**Scientist:** The target is Veg protein from Bacillota: MTQLDLQRVRQSIKNQVGSRIKISANRGRHKFETAQGVITETYPNIFLVELEDESGKDQNKTVTFSYQDVITRDVRMMLLEN

The starting nanobody is: EVQLVESGGRLVRTGGSLRLSCAASGLTSDTGFMSWFRQAPGKEREVVADIDSGFGITWHADFVKGRFTISRDNAKNTVYLQMNSLKPEDTAVYYCARSDDPDGDIYDHWGQGTQVTVSS

Predicted complex (target, then binder):
Amino acid sequence: MTQLDLQRVRQSIKNQVGSRIKISANRGRHKFETAQGVITETYPNIFLVELEDESGKDQNKTVTFSYQDVITRDVRMMLLEN
Amino acid sequence: EVQLVESGGRLVRTGGSLRLSCAASGLTSDTGFMSWFRQAPGKEREVVADIDSGFGITWHADFVKGRFTISRDNAKNTVYLQMNSLKPEDTAVYYCARSDDPDGDIYDHWGQGTQVTVSS
């Protein structure tokens, strides 16, 4: 059952590689607030997002997220319109 | 503006099944979360399930996992909650809610609620 949830989440996110997203990681409200970025790659247990820096810096940052955290709602994300 | 209308709540026997519907209108975006909440008499409102309209990722609370299933019909802007193996403790008013913010605690729009009563 948990394995099926992982497969479903992984596939849903894989289908959106290249899409812009708004993502929030709420681990005590300070680990990772809401940010925007692009899903760049998927792996069996994690996926990569290249974050857009809202402070105006020139460098983007690639951050990893796990599908398990999406399943537990510790990470939530929404597609953005382009 | 955004309006959410729940339907389908009624009296059912323990072990029975029921499907709730939430019709959404006035949406300005296809993105966002649609959630089902419930509130039993004398208890705090609690989240039951949600679905992300863009990814289609679903989540179910542990107390309903394996029994309830959230789904969506994008063409009708309608979200469903299929409830199986119902128990008396599932008796509550069930609410549909929408959030455009992934922070998880902000729901901007709520329906009026639909009563589900599970008899022993």

How does it sit, numbering each chain sequentially?

**Colleague:** Every structure and outcome here is a computed prediction, not a measurement. The binder's Phe55, in CDR2, nestles among the target's Ile13, Gln16, Ile21, Ile39, Met77, Met78 and Leu79, a largely hydrophobic pocket. CDR1 lies along the target's Arg76 to Glu81, while CDR3 covers strand residues including Lys22 and Ser24. The binder's Asp50, Trp59 and Tyr107 surround target Arg73.

**Scientist:** Does aspartate 103 to asparagine make the binder stickier?

**Colleague:** No, it is predicted to be about equally sticky. Both versions of this CDR3 residue hydrogen-bond to target Ser24 and Thr34, so the charge seems dispensable.

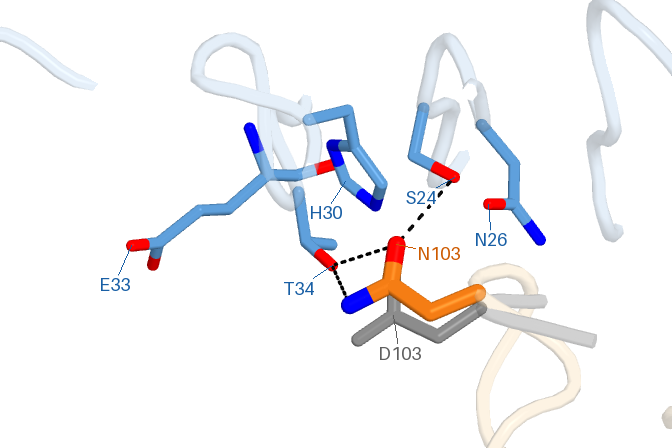
Aspartate 103 to asparagine near target Ser24 and Thr34, with the old side chain gray, the new orange and target residues blue. Dashes in these pictures mark polar contacts in a single prediction; a bond that most other predictions lack is treated as absent in the text.

**Scientist:** Does threonine 31 to histidine bind more tightly or more loosely?

**Colleague:** Neither, in the prediction. Histidine keeps this CDR1 contact with target Leu79 and reaches Glu81, while binder Asp101 pairs with target Lys22, without evident benefit.

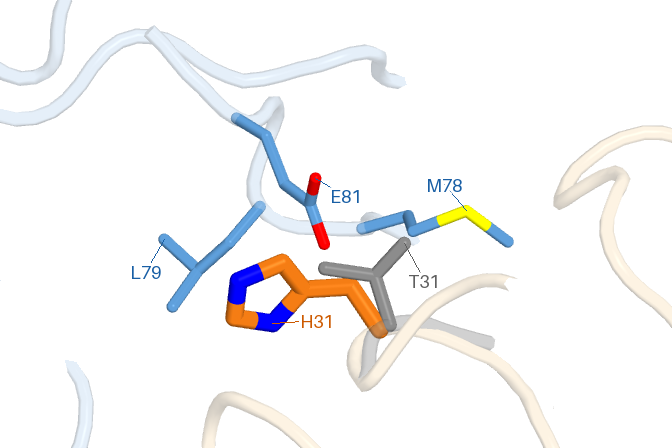
Threonine 31 to histidine beside target Met78, Leu79 and Glu81.

**Scientist:** Up, down or flat for phenylalanine 55 to valine?

**Colleague:** Predicted binding goes down. The design has no reliable placement, but valine is probably too short to fill the pocket that held the ring.

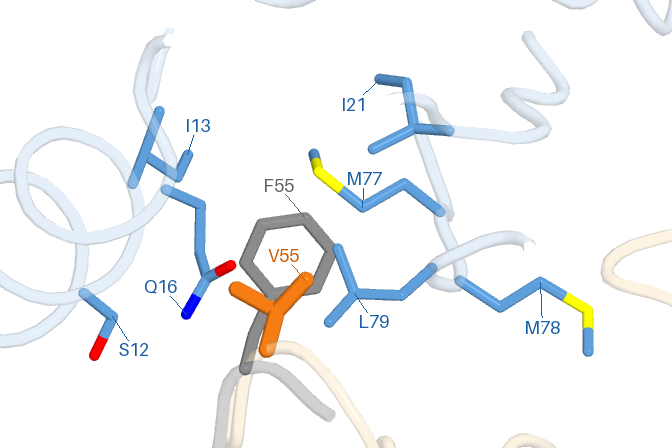
Phenylalanine 55 to valine among target Ile13, Ile21 and Met77.

**Scientist:** Verdict on aspartate 52 to glycine?

**Colleague:** Detrimental, as modelled, with an uncertain pose. Asp52 only grazes target Met77, so contacts hardly explain it; glycine may make CDR2 too flexible.

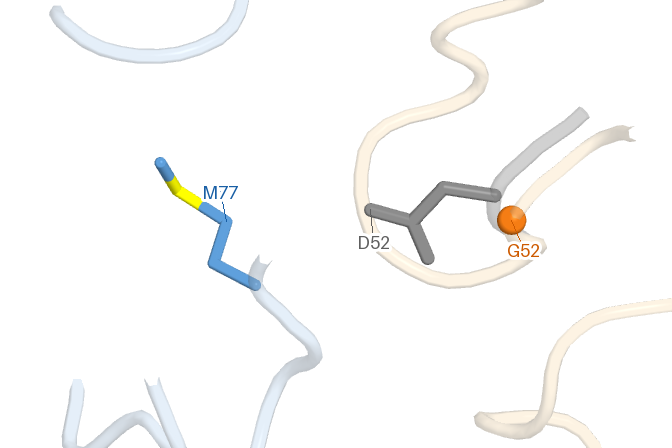
Aspartate 52 to glycine beside target Met77.

**Scientist:** Does proline 102 to arginine make a better binder?

**Colleague:** No, a worse one is predicted, with no clear docking position. Proline rests against target Lys22, Ser24, Arg76 and Met78, where a long, positive side chain would plausibly meet crowding and repulsion.

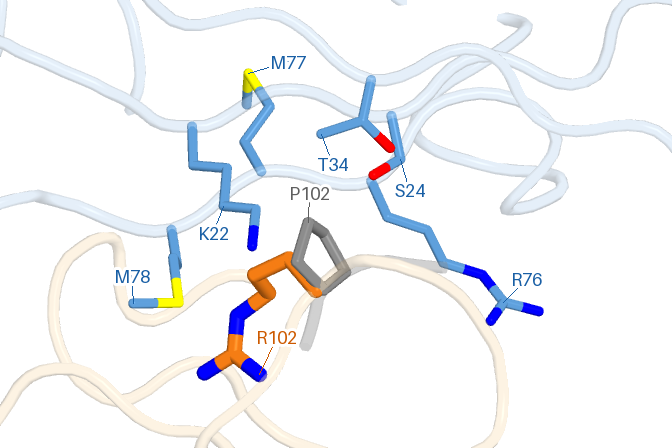
Proline 102 to arginine near target Lys22, Arg76 and Met78.

**Scientist:** Is it stickier with glycine 32 to tryptophan, aspartate 52 to threonine and aspartate 103 to tyrosine?

**Colleague:** No, less sticky by prediction, and not reliably placed. Tryptophan adds bulk where glycine skims target Met78, and tyrosine may forfeit hydrogen bonds to target Ser24 and Thr34, but blame cannot be divided among the three.

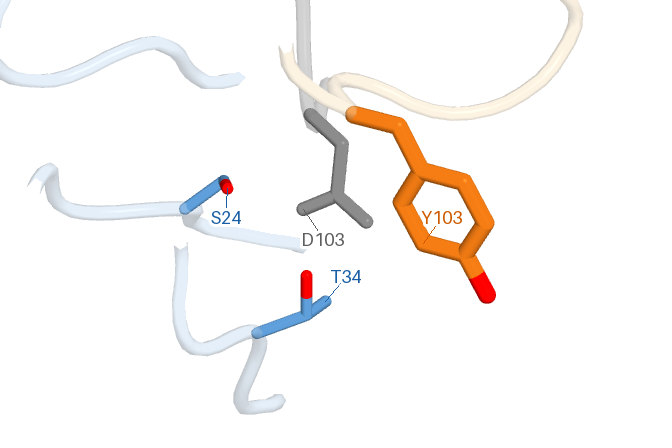
Aspartate 103 to tyrosine beside target Ser24 and Thr34.

**Scientist:** Tighter or looser with glycine 104 to proline?

**Colleague:** Tighter, as computed, and this becomes the running best. Glycine's backbone hydrogen bond to target Arg76 gives way to packing against Arg76 and Phe32. Binder Asp101 gains a salt bridge to target Lys22, and binder Pro102 reaches target Ile23. Proline likely supplies nonpolar surface while stiffening CDR3.

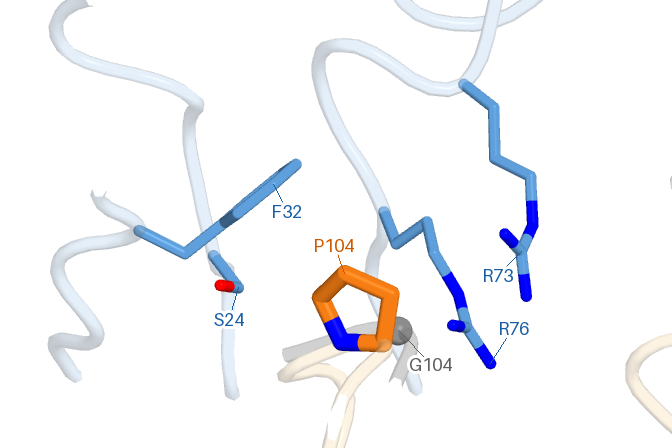
Glycine 104 to proline near target Phe32 and Arg76.

**Scientist:** Which way does binding move with phenylalanine 55 to arginine?

**Colleague:** Far down, in the prediction. No trustworthy pose emerges; burying a charge in the ring's hydrophobic pocket would presumably be costly.

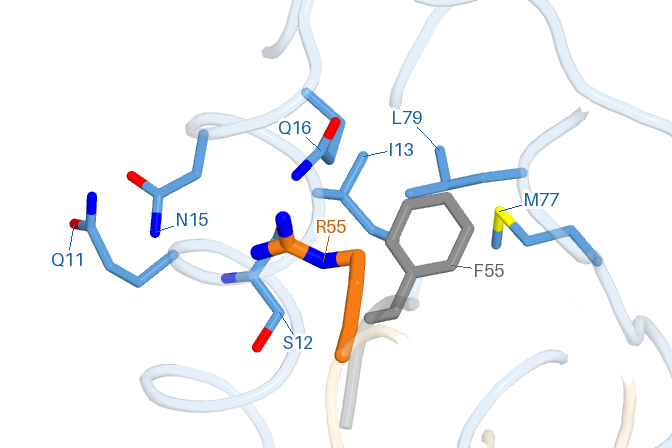
Phenylalanine 55 to arginine, laid onto the earlier pose, near target Ile13, Gln16 and Met77.

**Scientist:** Verdict on aspartate 52 to tyrosine, phenylalanine 55 to serine and isoleucine 57 to leucine?

**Colleague:** Predicted neutral, so the running best stays. Serine vacates the pocket, but Tyr52 lies against target Met78 and hydrogen-bonds to Leu79's backbone. Leu57 trades target Val70 for Arg8, and CDR3 gains backbone hydrogen bonds to target Arg76. These gains may offset the missing ring.

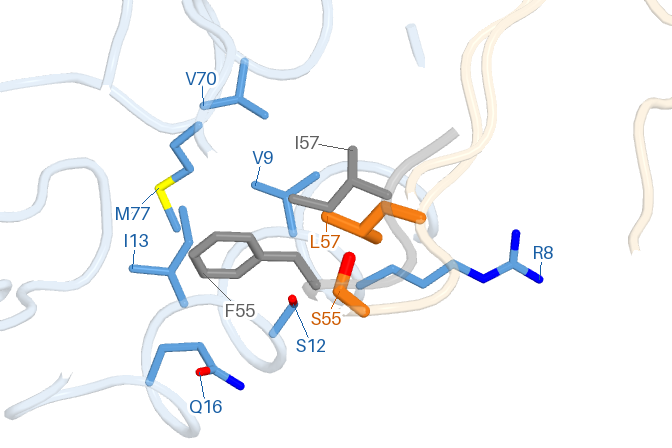
Phenylalanine 55 to serine and isoleucine 57 to leucine near target Arg8, Val9 and Ser12.

**Scientist:** Does aspartate 30 to serine improve the binder?

**Colleague:** No, predicted binding is about the same. Serine replaces a like-charge encounter with target Glu81 by hydrogen bonds, which looks favorable but is apparently insufficient.

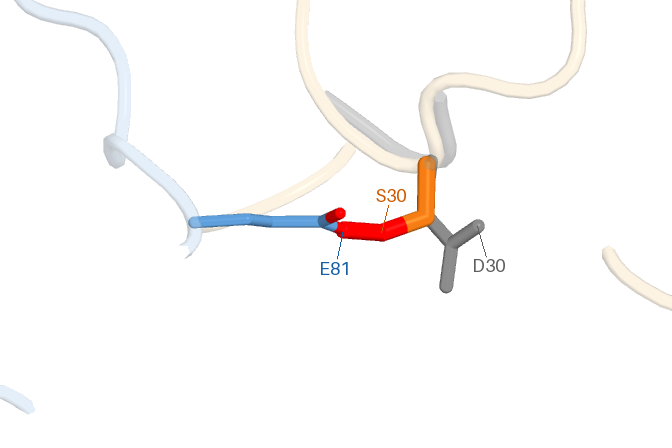
Aspartate 30 to serine beside target Glu81.

**Scientist:** Do aspartate 30 to arginine, aspartate 52 to asparagine and aspartate 103 to asparagine make it stickier?

**Colleague:** Yes, stickier as modelled, and all three carry forward. Arg30 makes a backbone hydrogen bond with target Glu81, and Asn52 turns a glancing contact into a hydrogen bond to target Met77's backbone. Position 103 only brushes the target before and after. Shedding negative charge may help, but no substitution earns sole credit.

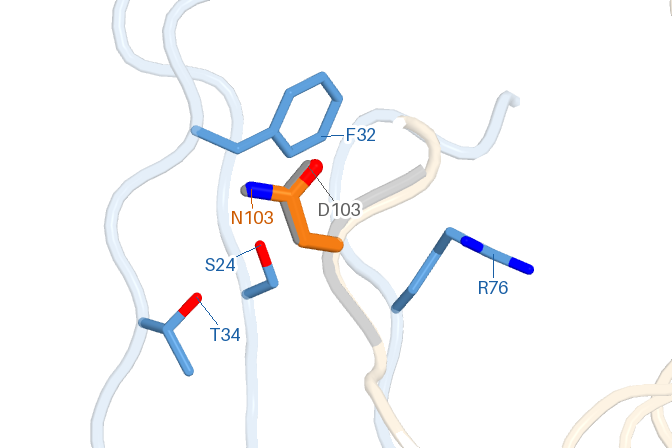
Aspartate 103 to asparagine near target Ser24, Phe32, Thr34 and Arg76.

**Scientist:** Tighter or looser with aspartate 100 to tyrosine, proline 104 to glutamine and aspartate 105 to glutamine?

**Colleague:** Neither; it is expected to bind about as well as the running best. Tyr100 leans on target Met78, Gln104 swaps proline's packing for hydrogen bonds to target Arg73 and Arg76, and Gln105 makes no lasting contact. Binder Thr31 and Phe33 lose some packing, perhaps cancelling the gains.

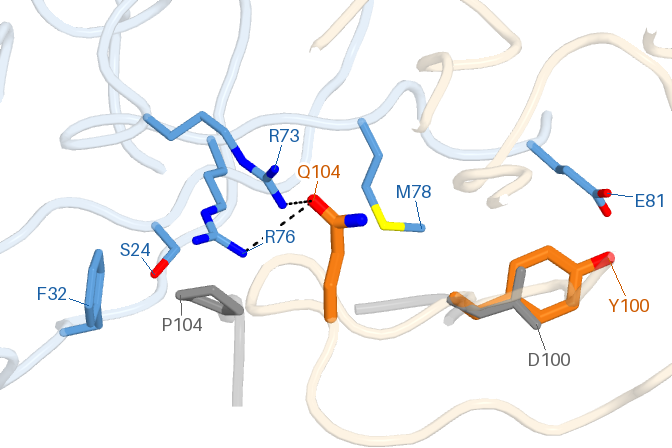
Proline 104 to glutamine and aspartate 100 to tyrosine near target Arg73, Arg76 and Met78.

**Scientist:** Up, down or flat for threonine 31 to leucine?

**Colleague:** Flat, by prediction. Leucine still touches target Leu79 and Glu81 but loses the hydrogen bond to Leu79's backbone, suggesting that bond is not essential.

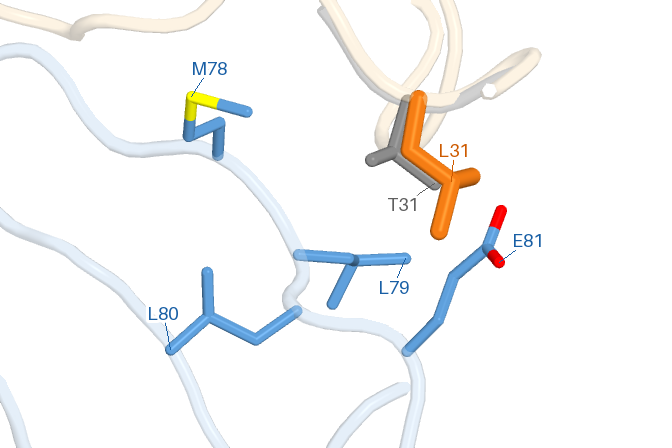
Threonine 31 to leucine beside target Leu79 and Glu81.

**Scientist:** Verdict on phenylalanine 33 to leucine, asparagine 52 to aspartate and glycine 54 to glutamine?

**Colleague:** Detrimental, as computed. Leu33 scarcely reaches target Arg76, Met77 and Met78, which the ring covered, and binder positions 31 and 52 lose their hydrogen bonds to the target's backbone. Gln54's packing against target Leu79 apparently cannot compensate.

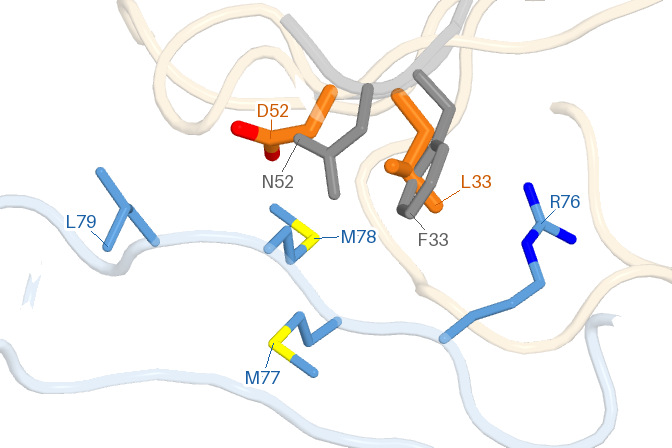
Phenylalanine 33 to leucine and asparagine 52 to aspartate along target Arg76 to Leu79.

**Scientist:** Does phenylalanine 55 to arginine improve the present running best?

**Colleague:** No, predicted binding is far worse, again without a dependable pose. The hydrogen bonds acquired nearby seem unable to rescue a charge in this pocket.

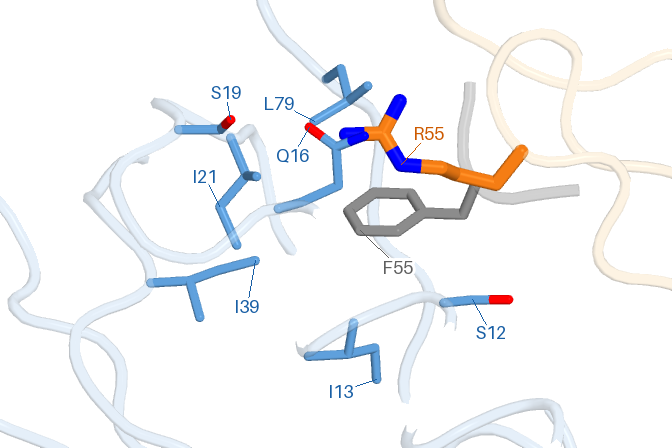
Phenylalanine 55 to arginine, laid onto the earlier pose, among target Ile13, Ile21 and Ile39.

**Scientist:** Is it stickier with aspartate 50 to glycine, aspartate 101 to glutamate and proline 102 to leucine?

**Colleague:** No, far less sticky in the prediction, and its placement is unresolved. Glycine cannot keep Asp50's salt bridges to target Arg73 and Arg76. The other substitutions may disturb the bridge to target Lys22 and proline's close fit against the strands.

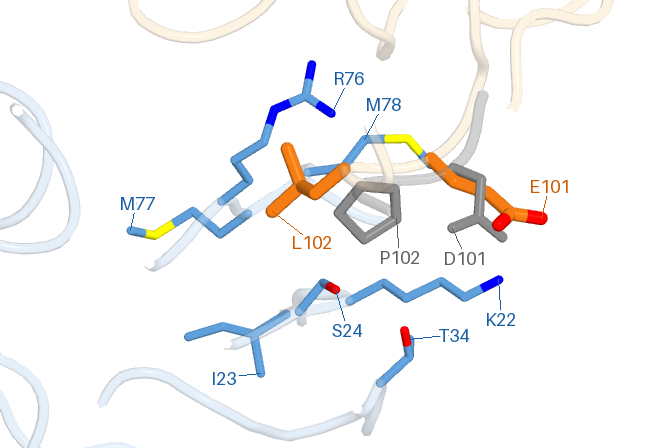
Proline 102 to leucine and aspartate 101 to glutamate, laid onto the earlier pose, near target Lys22 and Arg76.

**Scientist:** Tighter or looser with aspartate 50 to tryptophan, aspartate 100 to valine and proline 102 to tyrosine?

**Colleague:** Far looser, as modelled, with no convincing pose. Asp100 has little contact to lose, so I suspect the bulky rings replacing the salt-bridging Asp50 and compact Pro102, though their effects are not separated.

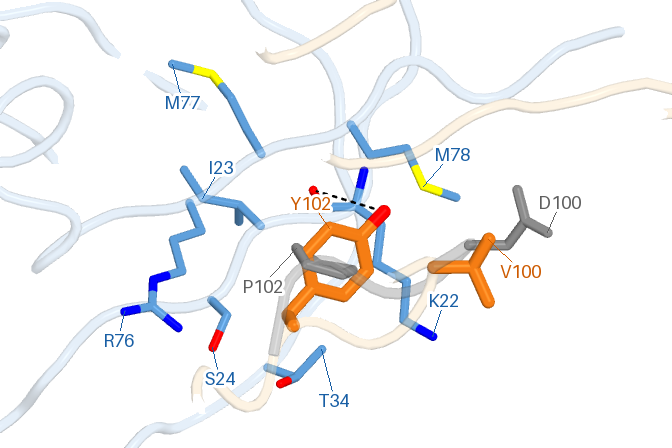
Proline 102 to tyrosine and aspartate 100 to valine near target Lys22, Arg76 and Met78.

**Scientist:** Up, down or flat for phenylalanine 33 to leucine, phenylalanine 55 to leucine and aspartate 100 to serine?

**Colleague:** Predicted binding goes far down. Leu33 retains only target Met78, and Leu55 loses contacts including all three pocket isoleucines. Ser100 gains a backbone hydrogen bond to target Lys22, but binder Asp101 loses its salt bridge there. Hydrophobicity alone may not replace the rings' reach.

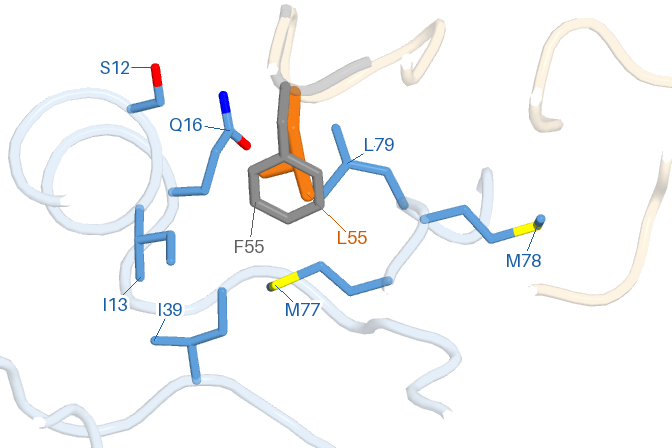
Phenylalanine 55 to leucine among target Ile13, Gln16, Met77 and Leu79.

**Scientist:** Verdict on serine 53 to leucine?

**Colleague:** Beneficial by prediction, and it is kept. Neither side chain steadily touches the target, while binder Phe33 loses target Met77 and binder Ile57 loses target Val70. The contacts do not explain this gain.

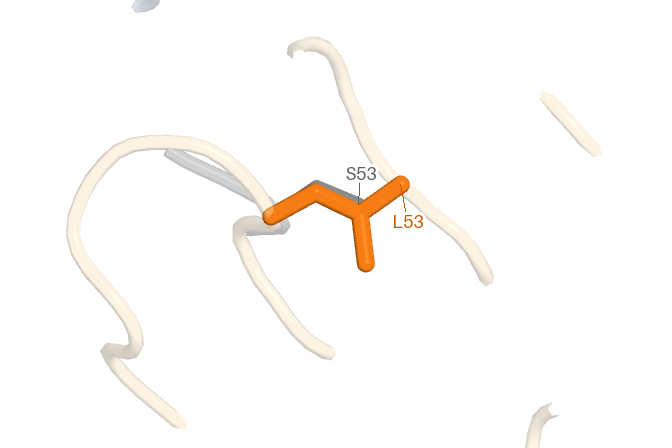
Serine 53 to leucine, with no target residue close enough to draw.

**Scientist:** Which design is best overall?

**Colleague:** That last one, with Arg30, Asn52, Leu53, Asn103 and Pro104. It has a confidently modelled interface and is predicted to bind far better than the start: EVQLVESGGRLVRTGGSLRLSCAASGLTSRTGFMSWFRQAPGKEREVVADINLGFGITWHADFVKGRFTISRDNAKNTVYLQMNSLKPEDTAVYYCARSDDPNPDIYDHWGQGTQVTVSS

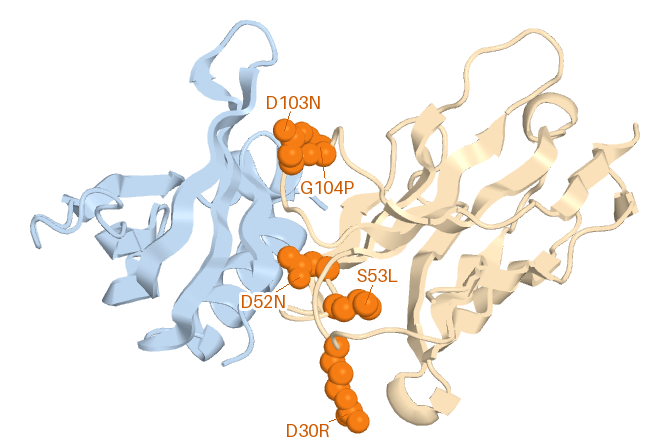
The final complex, with the target pale blue, the binder pale orange and side chains differing from the start as orange spheres.

**Scientist:** What does this target want from a binder?

**Colleague:** The predictions favor aromatic rings at binder positions 55, filling the hydrophobic pocket, and 33, covering target Arg76 and Met78. They favor compact prolines at 102 and 104 against the strands. The best design also keeps acids at 50, facing target Arg73 and Arg76, and 101, facing target Lys22, though neither is tested alone. Arg30, Asn52 and Asn103 are favored as a group, and Leu53 for unclear reasons, while position 31 is tolerant.

They argue against arginine at 55 or 102, glycine at 52, and shrinking the aromatic rings without compensating contacts nearby.